Editing an antibody Fv against a YbjN domain-containing protein

The target was a YbjN domain-containing protein from Avibacterium, possibly a single domain of the full protein. Its binding site lay mainly on β-strands, where aliphatic and aromatic side chains were accompanied by lysines and an acidic loop.

Target sequence: MSNQYTAIELKETLLDQGYREVYIFNEDLVVVKAYGRTYLLGLYPDGDIQILYMLKENSPFSLSKINELNSDYRNASFFTGKDDENTLIVQFTITGLGEKLTPRKVVEGLERADAILRSVDFDDLLD

Starting Fv: VH: EVQLVESGGGLVQPGGSLRLSCAASGFESNGNALHWVRQAPGKGLEWVAAIDPRTGGTYYADSVKGRFTISADTSKNTAYLQMNSLRAEDTAVYYCSRLDFRYLQEVWGQGTLVTVSS VL: DIQMTQSPSSLSASVGDRVTITCRASQDINYDLAWYQQKPGKAPKLLIYSGDLLASGVPSRFSGSRSGTDFTLTISSLQPEDFATYYCQQLYSLVRTFGQGTKVEIK

In silico complex, binder last:
Amino acid sequence: MSNQYTAIELKETLLDQGYREVYIFNEDLVVVKAYGRTYLLGLYPDGDIQILYMLKENSPFSLSKINELNSDYRNASFFTGKDDENTLIVQFTITGLGEKLTPRKVVEGLERADAILRSVDFDDLLD
Amino acid sequence: EVQLVESGGGLVQPGGSLRLSCAASGFESNGNALHWVRQAPGKGLEWVAAIDPRTGGTYYADSVKGRFTISADTSKNTAYLQMNSLRAEDTAVYYCSRLDFRYLQEVWGQGTLVTVSS
Amino acid sequence: DIQMTQSPSSLSASVGDRVTITCRASQDINYDLAWYQQKPGKAPKLLIYSGDLLASGVPSRFSGSRSGTDFTLTISSLQPEDFATYYCQQLYSLVRTFGQGTKVEIK
Repeated sequence: MSNQYTAIELKETLLDQGYREVYIFNEDLVVVKAYGRTYLLGLYPDGDIQILYMLKENSPFSLSKINELNSDYRNASFFTGKDDENTLIVQFTITGLGEKLTPRKVVEGLERADAILRSVDFDDLLD
Repeated sequence: EVQLVESGGGLVQPGGSLRLSCAASGFESNGNALHWVRQAPGKGLEWVAAIDPRTGGTYYADSVKGRFTISADTSKNTAYLQMNSLRAEDTAVYYCSRLDFRYLQEVWGQGTLVTVSS
Repeated sequence: DIQMTQSPSSLSASVGDRVTITCRASQDINYDLAWYQQKPGKAPKLLIYSGDLLASGVPSRFSGSRSGTDFTLTISSLQPEDFATYYCQQLYSLVRTFGQGTKVEIK
């Protein structure tokens, strides 16, 4: 409990860090519109924060190309939606390893997520 | 693979009590907030209650406050809605719902019918 | 509690029509609004969250927008599977509230 953000606390933290568009979806999920993208921040009970990005296309993503892509990034996972091969989900997890994440580490996680997403050729991942 | 299953619905007289259960399986974490939503026959959705297992916080719609109690048993991956002093307007299908973080999808149960009638 | 006023309560439309459903909040809720689709006998399905984000598995013909306290769900070209009842829900407060719903029927 002391190692966790609540959704309200995380929103306030990100606003204090200079993010302008931070919204609460529910107790488990905070939405951040930044860097030209929308990120979803999932709040885990152990204090970890999962950053998610979804990309929707009109054709399915190639699972083999996604598998190859996953080998390129040590701190990101790429996978399709459940029963939805036209949606790519990109996951970044920030872990405090049992300690509460500092505001700086949350910001650094978002900045790294943005940098990774700018490096990916998403059109190349389509079938 | 992830599932929510409601149970405990049935016919009860006004002033009576029922306890609904929402059993969860396949979720990665027990810490996700859980919501109860009801729908009277032919009517719209009404949010009823929520529990946040991270804080222990419980929240209720005004229409049920003081009569309904939400709780959770994390060892059984089950949430409960204790409904007391039931009224005819509580007649509804009761759903539970939770977020699946892996796919950013809300998971809903099939619903359980509560009928409050003389 | 935050009141959600949804309009219209019902509408009739043909396949291919552009359909617009509006939900007004009684106070500023930023983007803390979700849209749901419900077919008879089924649990609701999340379509849009945070005012304009499509949920996984939702076709691109669905979109959401916000203007102040007014939120709009748009179906750009109605399909046979889109005949359903649609609900908004505010997520701004801990006491959540739904709009009363909009039934979309085939003409």

Binder residues carry the prefix H: (heavy chain) or L: (light chain), and target residues carry none. Numbering is sequential along each chain and follows no antibody scheme. All structures and binding effects were computed, and none was measured. Each step was made on the best design so far, called the reference, and compared with it.

Step 1. For L:D32E, tighter binding to the target was computed. The aspartate, in CDR-L1, had only grazed Y23 and I24. Glutamate packed against both, hydrogen-bonded to the I24 backbone and formed a salt bridge with K11, while H:D52 gained contact with E27. The extra methylene probably brought the same charge within reach of its partners. The variant became the reference.

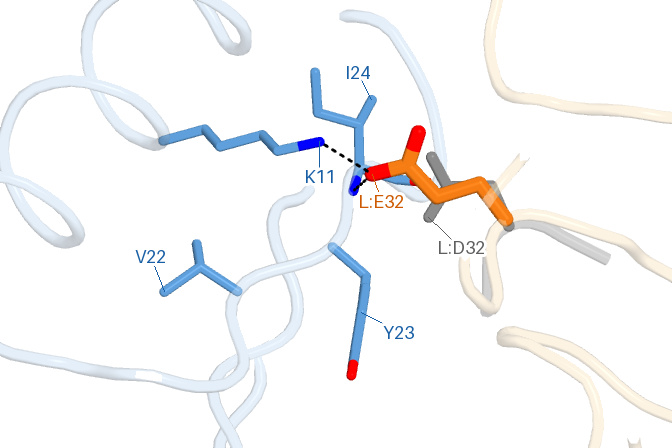
L:D32E, with the old side chain in gray, the new one in orange, and target residues K11, V22, Y23 and I24 in blue. Each close-up shows one of several predicted models, with close polar atoms joined by dashes; some don't hold up in repeat predictions, and the text doesn't count them.

Step 2. With H:Y103Q, recognition of the target was predicted to deteriorate. This CDR-H3 tyrosine had rested on F79, G81, K82 and I89. Glutamine added a hydrogen bond to the K82 backbone but lost F79 and I89, suggesting that a polar bond could not repay the lost hydrophobic packing. The edit was dropped.

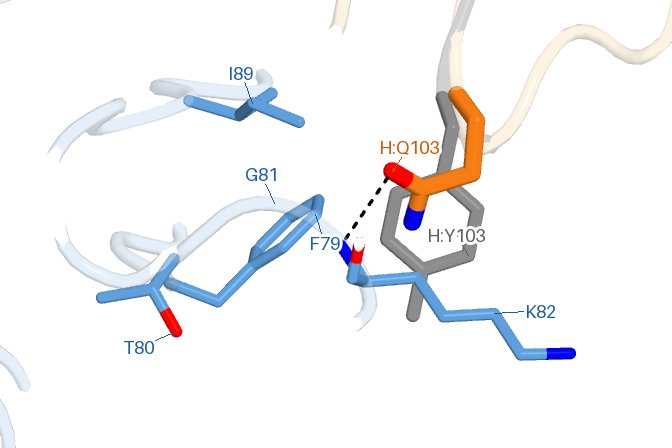
H:Y103Q with target residues F79, G81, K82 and I89.

Step 3. For H:E106I, the computed verdict on binding was no change. Glutamate and isoleucine both lay against F25, so this CDR-H3 contact seemed indifferent to charge. The reference stood.

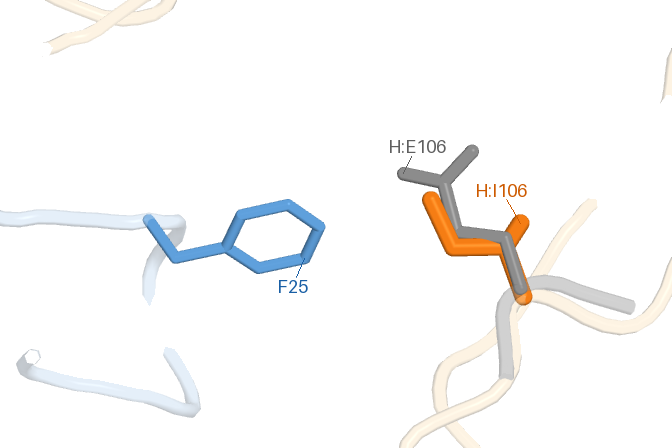
H:E106I beside target residue F25.

Step 4. Once H:Y103A was made, the binder was expected to grip the target more loosely than the reference did. Alanine kept none of the tyrosine's contacts. Nearby, H:L104 picked up I89 and H:F101 exchanged L43 for L29, apparently without compensating. Together with step 2, this pointed to the value of a large ring here, and tyrosine stayed.

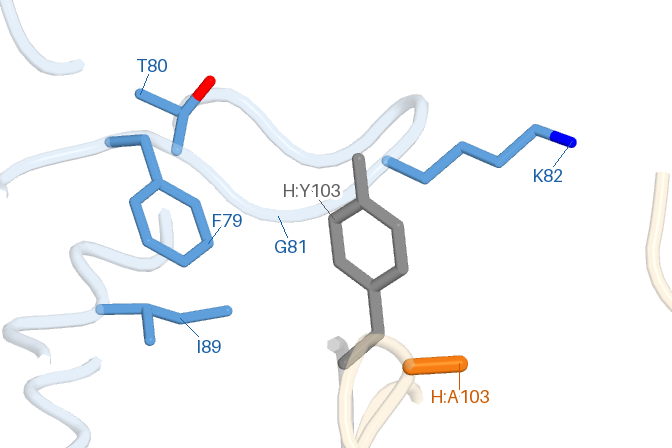
H:Y103A with target residues F79, G81, K82 and I89.

Step 5. Of the reference and the H:R54S + H:R102K + L:G51A variant, the better predicted binder was the reference, which was kept. In CDR-H2, H:R54 had formed a salt bridge with D28, bonded to the E27 and L43 backbones and lain against Q4 and P45. Serine offered only a hydrogen bond to Q4. H:K102 in CDR-H3 settled against F79, which arginine had merely brushed, and L:51 in CDR-L2 made no lasting contact either way. Losing H:R54 was the likeliest cause, although this step did not isolate it.

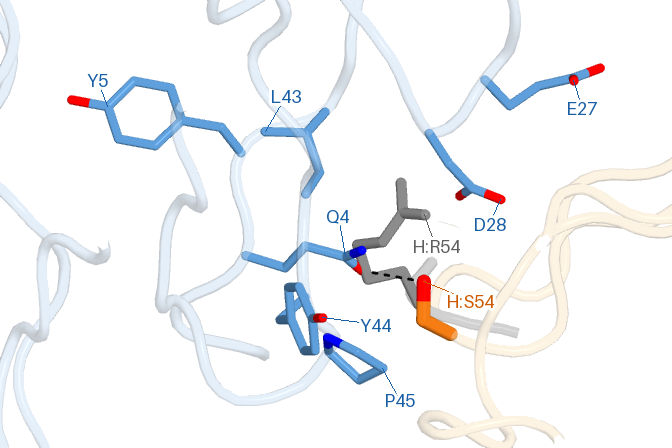
H:R54S with target residues Q4, E27, D28, L43 and P45.

Step 6. Introducing L:D52S gave looser modelled binding. The CDR-L2 aspartate had formed a salt bridge with K33, whereas the short, neutral serine scarcely reached it. The charge pair appeared to matter, and aspartate was retained.

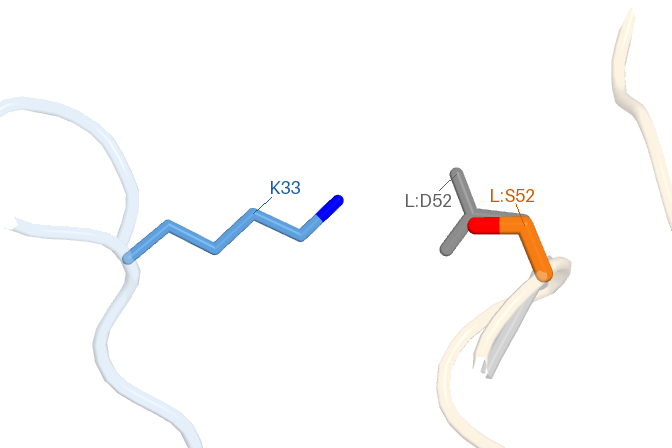
L:D52S beside target residue K33.

Step 7. For H:N32R + L:S50K + L:L53N, far weaker binding was computed. In the reference, H:N32 of CDR-H1 grazed D28, while in CDR-L2 L:S50 grazed Y23 and V31 and L:L53 leaned on T38. The variant could not be placed reliably on the target, so there were no new contacts to interpret. Long cationic side chains may have crowded the interface, but no single edit could be blamed. All were discarded.

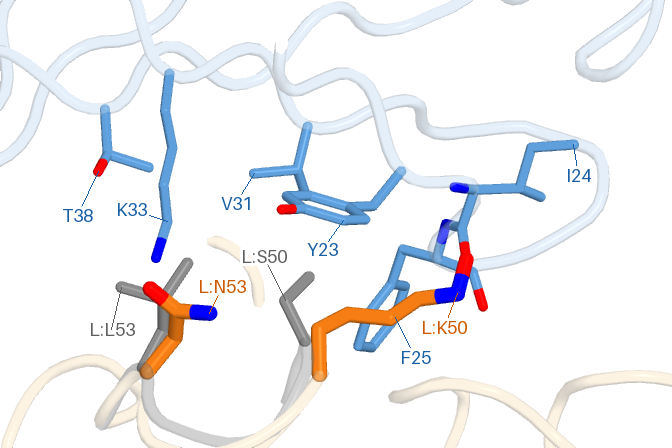
L:S50K and L:L53N with target residues Y23, F25, V31, K33 and T38.

Step 8. With H:F101L, recognition was predicted to improve. The CDR-H3 phenylalanine had covered D28, G42, L43 and Y44. Leucine kept D28 and Y44, and its backbone gained a hydrogen bond to Q50, although H:R54 lost contact with P45. The smaller side chain may have let the loop settle into position for that bond. This variant became the reference.

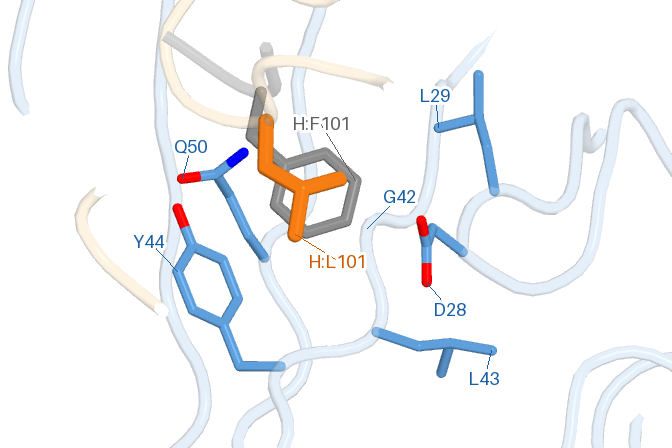
H:F101L with target residues D28, G42, L43, Y44 and Q50.

Step 9. For H:D52N + H:L101F + L:R96G, the modelled verdict was no change. H:N52 in CDR-H2 hydrogen-bonded to E27 and D28, where aspartate had only rested against E27. The restored phenylalanine spread over L29, L40, L52 and their neighbours but lacked the backbone bond to Q50. Glycine in CDR-L3 removed a salt bridge to E27, and the bond from H:H35 to E27 also disappeared. Gains and losses plausibly cancelled, and the reference stood.

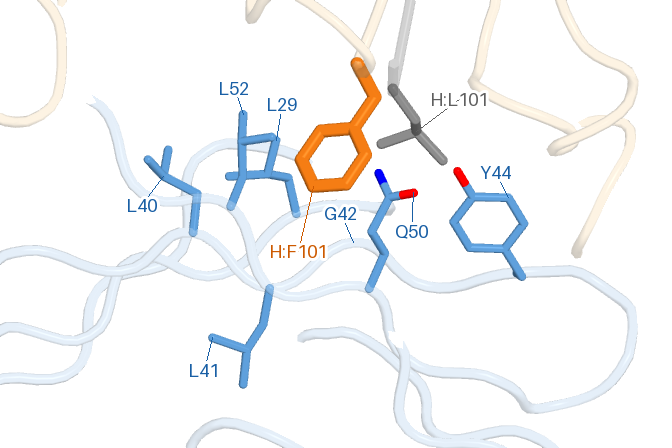
H:L101F with target residues L29, L40, Y44, Q50 and L52.

Step 10. Once H:R54S was made alone, the binder was expected to grip far more loosely than the reference. No trustworthy pose emerged without the arginine, whose bonds to D28 and the nearby backbone probably anchored CDR-H2. The contacts did not explain why the penalty exceeded that of step 5, where both the background and the accompanying edits differed. Arginine stayed.

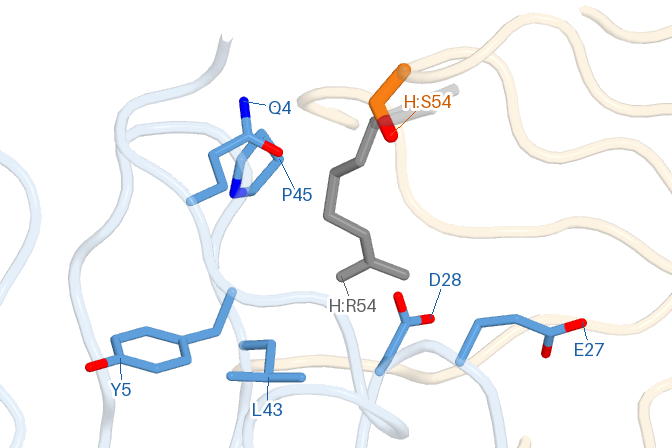
H:R54S, laid onto the earlier design's pose, with target residues Q4, E27, D28, L43 and P45.

Step 11. Between the reference and the H:G31F variant, neither was the better predicted binder. Phenylalanine in CDR-H1 packed against P45, which glycine had hardly touched, and H:E28 gained a hydrogen bond to Y44. However, H:R54 lost its D28 salt bridge and L43 backbone bond, and H:D52 approached the like-charged D28. These costs may have offset the new packing. The edit was not kept.

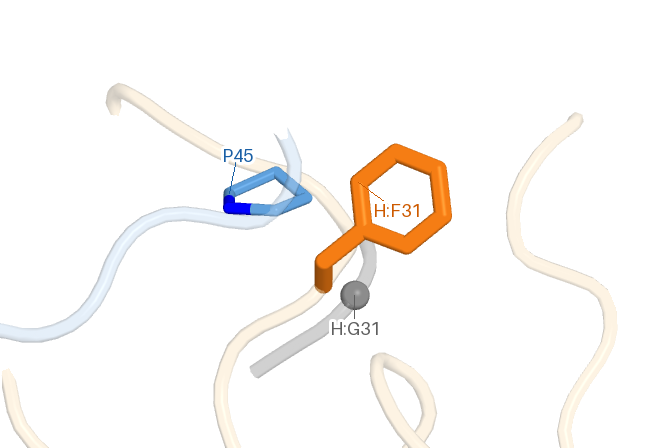
H:G31F beside target residue P45.

Step 12. Introducing L:L54Y left modelled binding steady. Leucine and tyrosine both lay against K56, so the ring seemed to add little at this CDR-L2 position. Shifts elsewhere, including a new bond from H:N32 to D28 and lost packing between L:E32 and I24, brought no evident net benefit. Leucine remained.

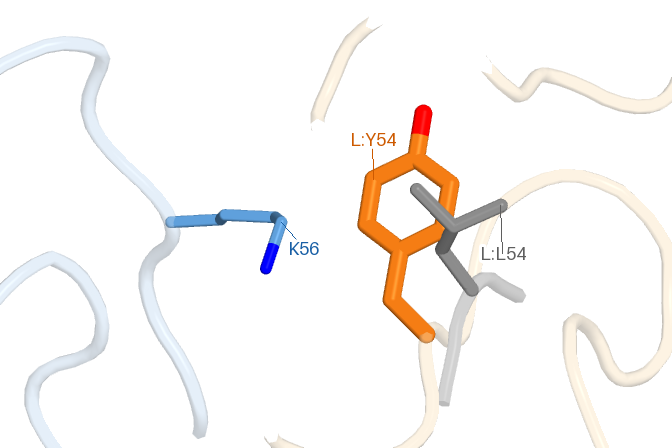
L:L54Y beside target residue K56.

Step 13. For H:Q105W, weaker binding was computed. The CDR-H3 glutamine had only brushed K82, and tryptophan found no stable partner. L:L53 lost L40, but other residues gained packing against P45, F25 and M54, so the contacts gave no clear explanation. The edit was dropped.

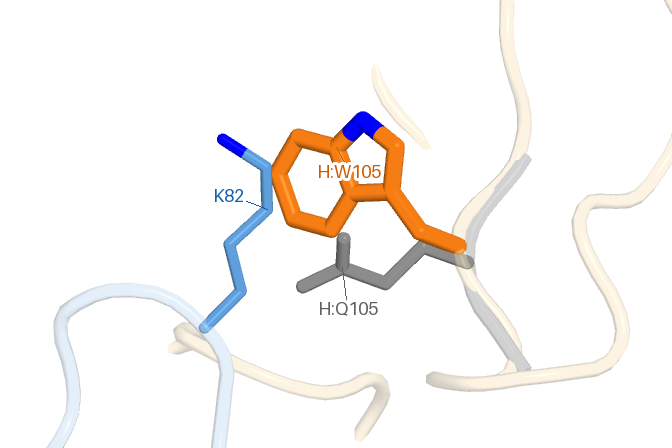
H:Q105W with target residue K82.

Step 14. With H:A33F + H:R54N + H:T55L, recognition was predicted to deteriorate. H:F33 in CDR-H1 preserved alanine's contact with E27 and backbone bond to D28, and H:L55 in CDR-H2, like threonine, only skimmed the target's N-terminus. H:N54 touched P45 but made none of arginine's polar bonds. That loss fitted steps 5 and 10, though the other edits may have contributed. The reference stood.

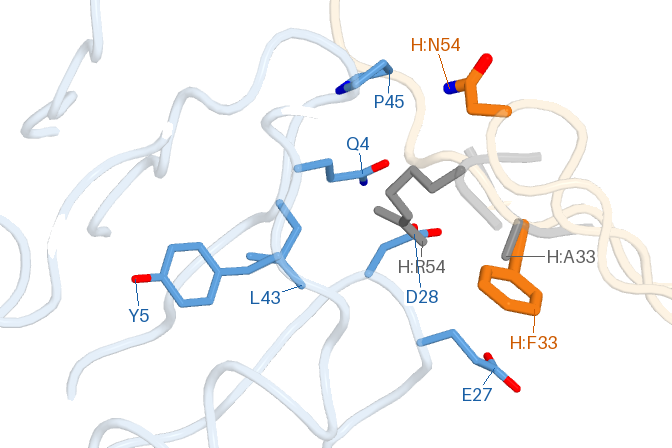
H:R54N and H:A33F with target residues Q4, E27, D28, L43 and P45.

Step 15. For H:N30S + H:L104V + L:Y31N, the computed verdict was improvement. L:N31 in CDR-L1 kept tyrosine's packing against Y23 and added a hydrogen bond to it. H:V104 in CDR-H3 held L29 and L40 while exchanging L52 for M54, and H:30 in CDR-H1 had no steady contact before or after. Elsewhere, H:L99 gained F25, L:Y49 gained V31 and L:L53 lost L40. Smaller side chains may have allowed a closer fit, but the credit could not be divided. All three edits entered the reference.

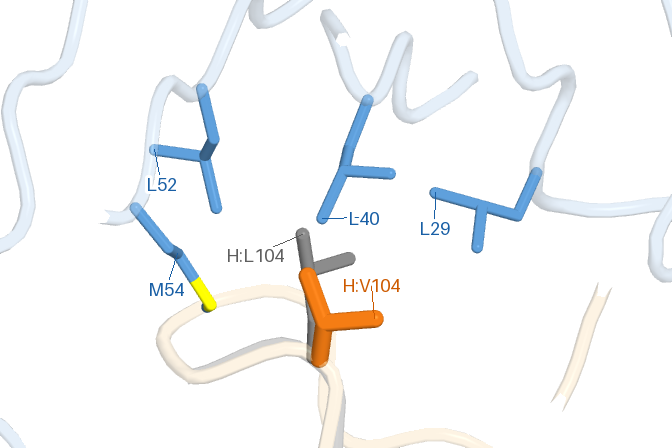
H:L104V with target residues L29, L40, L52 and M54.

Step 16. Introducing L:N30D left predicted binding steady. Aspartate in CDR-L1 kept the contact with Y23 and added a salt bridge to K11. Because L:E32 already paired with that lysine, another carboxylate may have offered little beyond the cost of shedding its water. The edit was not adopted.

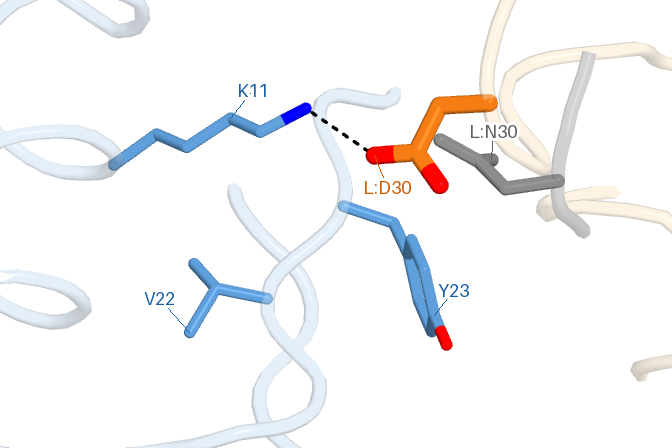
L:N30D with target residues K11, V22 and Y23.

The best design overall came from step 15 and carried L:D32E + H:F101L + H:N30S + H:L104V + L:Y31N. It was predicted to bind far better than the starting Fv, and its interface was modelled with confidence.

Final Fv: VH: EVQLVESGGGLVQPGGSLRLSCAASGFESSGNALHWVRQAPGKGLEWVAAIDPRTGGTYYADSVKGRFTISADTSKNTAYLQMNSLRAEDTAVYYCSRLDLRYVQEVWGQGTLVTVSS VL: DIQMTQSPSSLSASVGDRVTITCRASQDINNELAWYQQKPGKAPKLLIYSGDLLASGVPSRFSGSRSGTDFTLTISSLQPEDFATYYCQQLYSLVRTFGQGTKVEIK

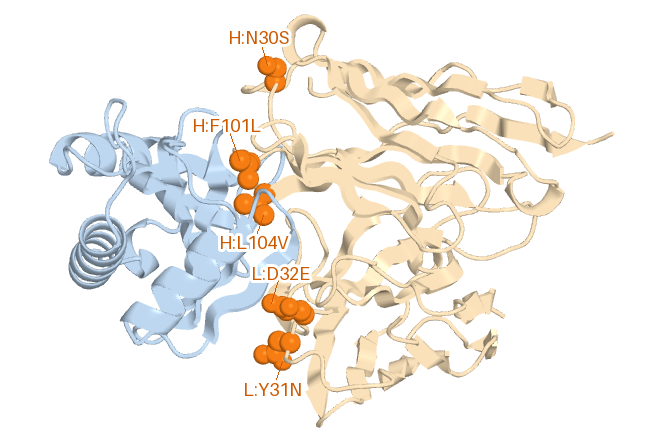
The whole final complex, with the target in pale blue, the binder in pale orange and the side chains that differ from the start as orange spheres.

The predictions favored a binder that met the target's charges with well-placed partners. At the acidic E27–D28 loop this meant arginine at H:54, supported by hydrogen bonds from H:N32, H:H35 and the H:A33 backbone. The light chain was best served by aspartate at L:52 for K33 and by glutamate at L:32, long enough to reach K11.

On the strands, the predictions favored tyrosine at H:103 over F79 and I89, and leucine at H:101 beside Y44. Valine at H:104 and a hydrogen-bonding asparagine at L:31 were favored only as part of a combined change. The changes to avoid were shortening H:R54, removing the H:Y103 ring, neutralizing L:D52, placing tryptophan at H:105 and combining H:N32R + L:S50K + L:L53N. Added rings at H:31 or L:54, or a further acid beside K11, brought no predicted gain.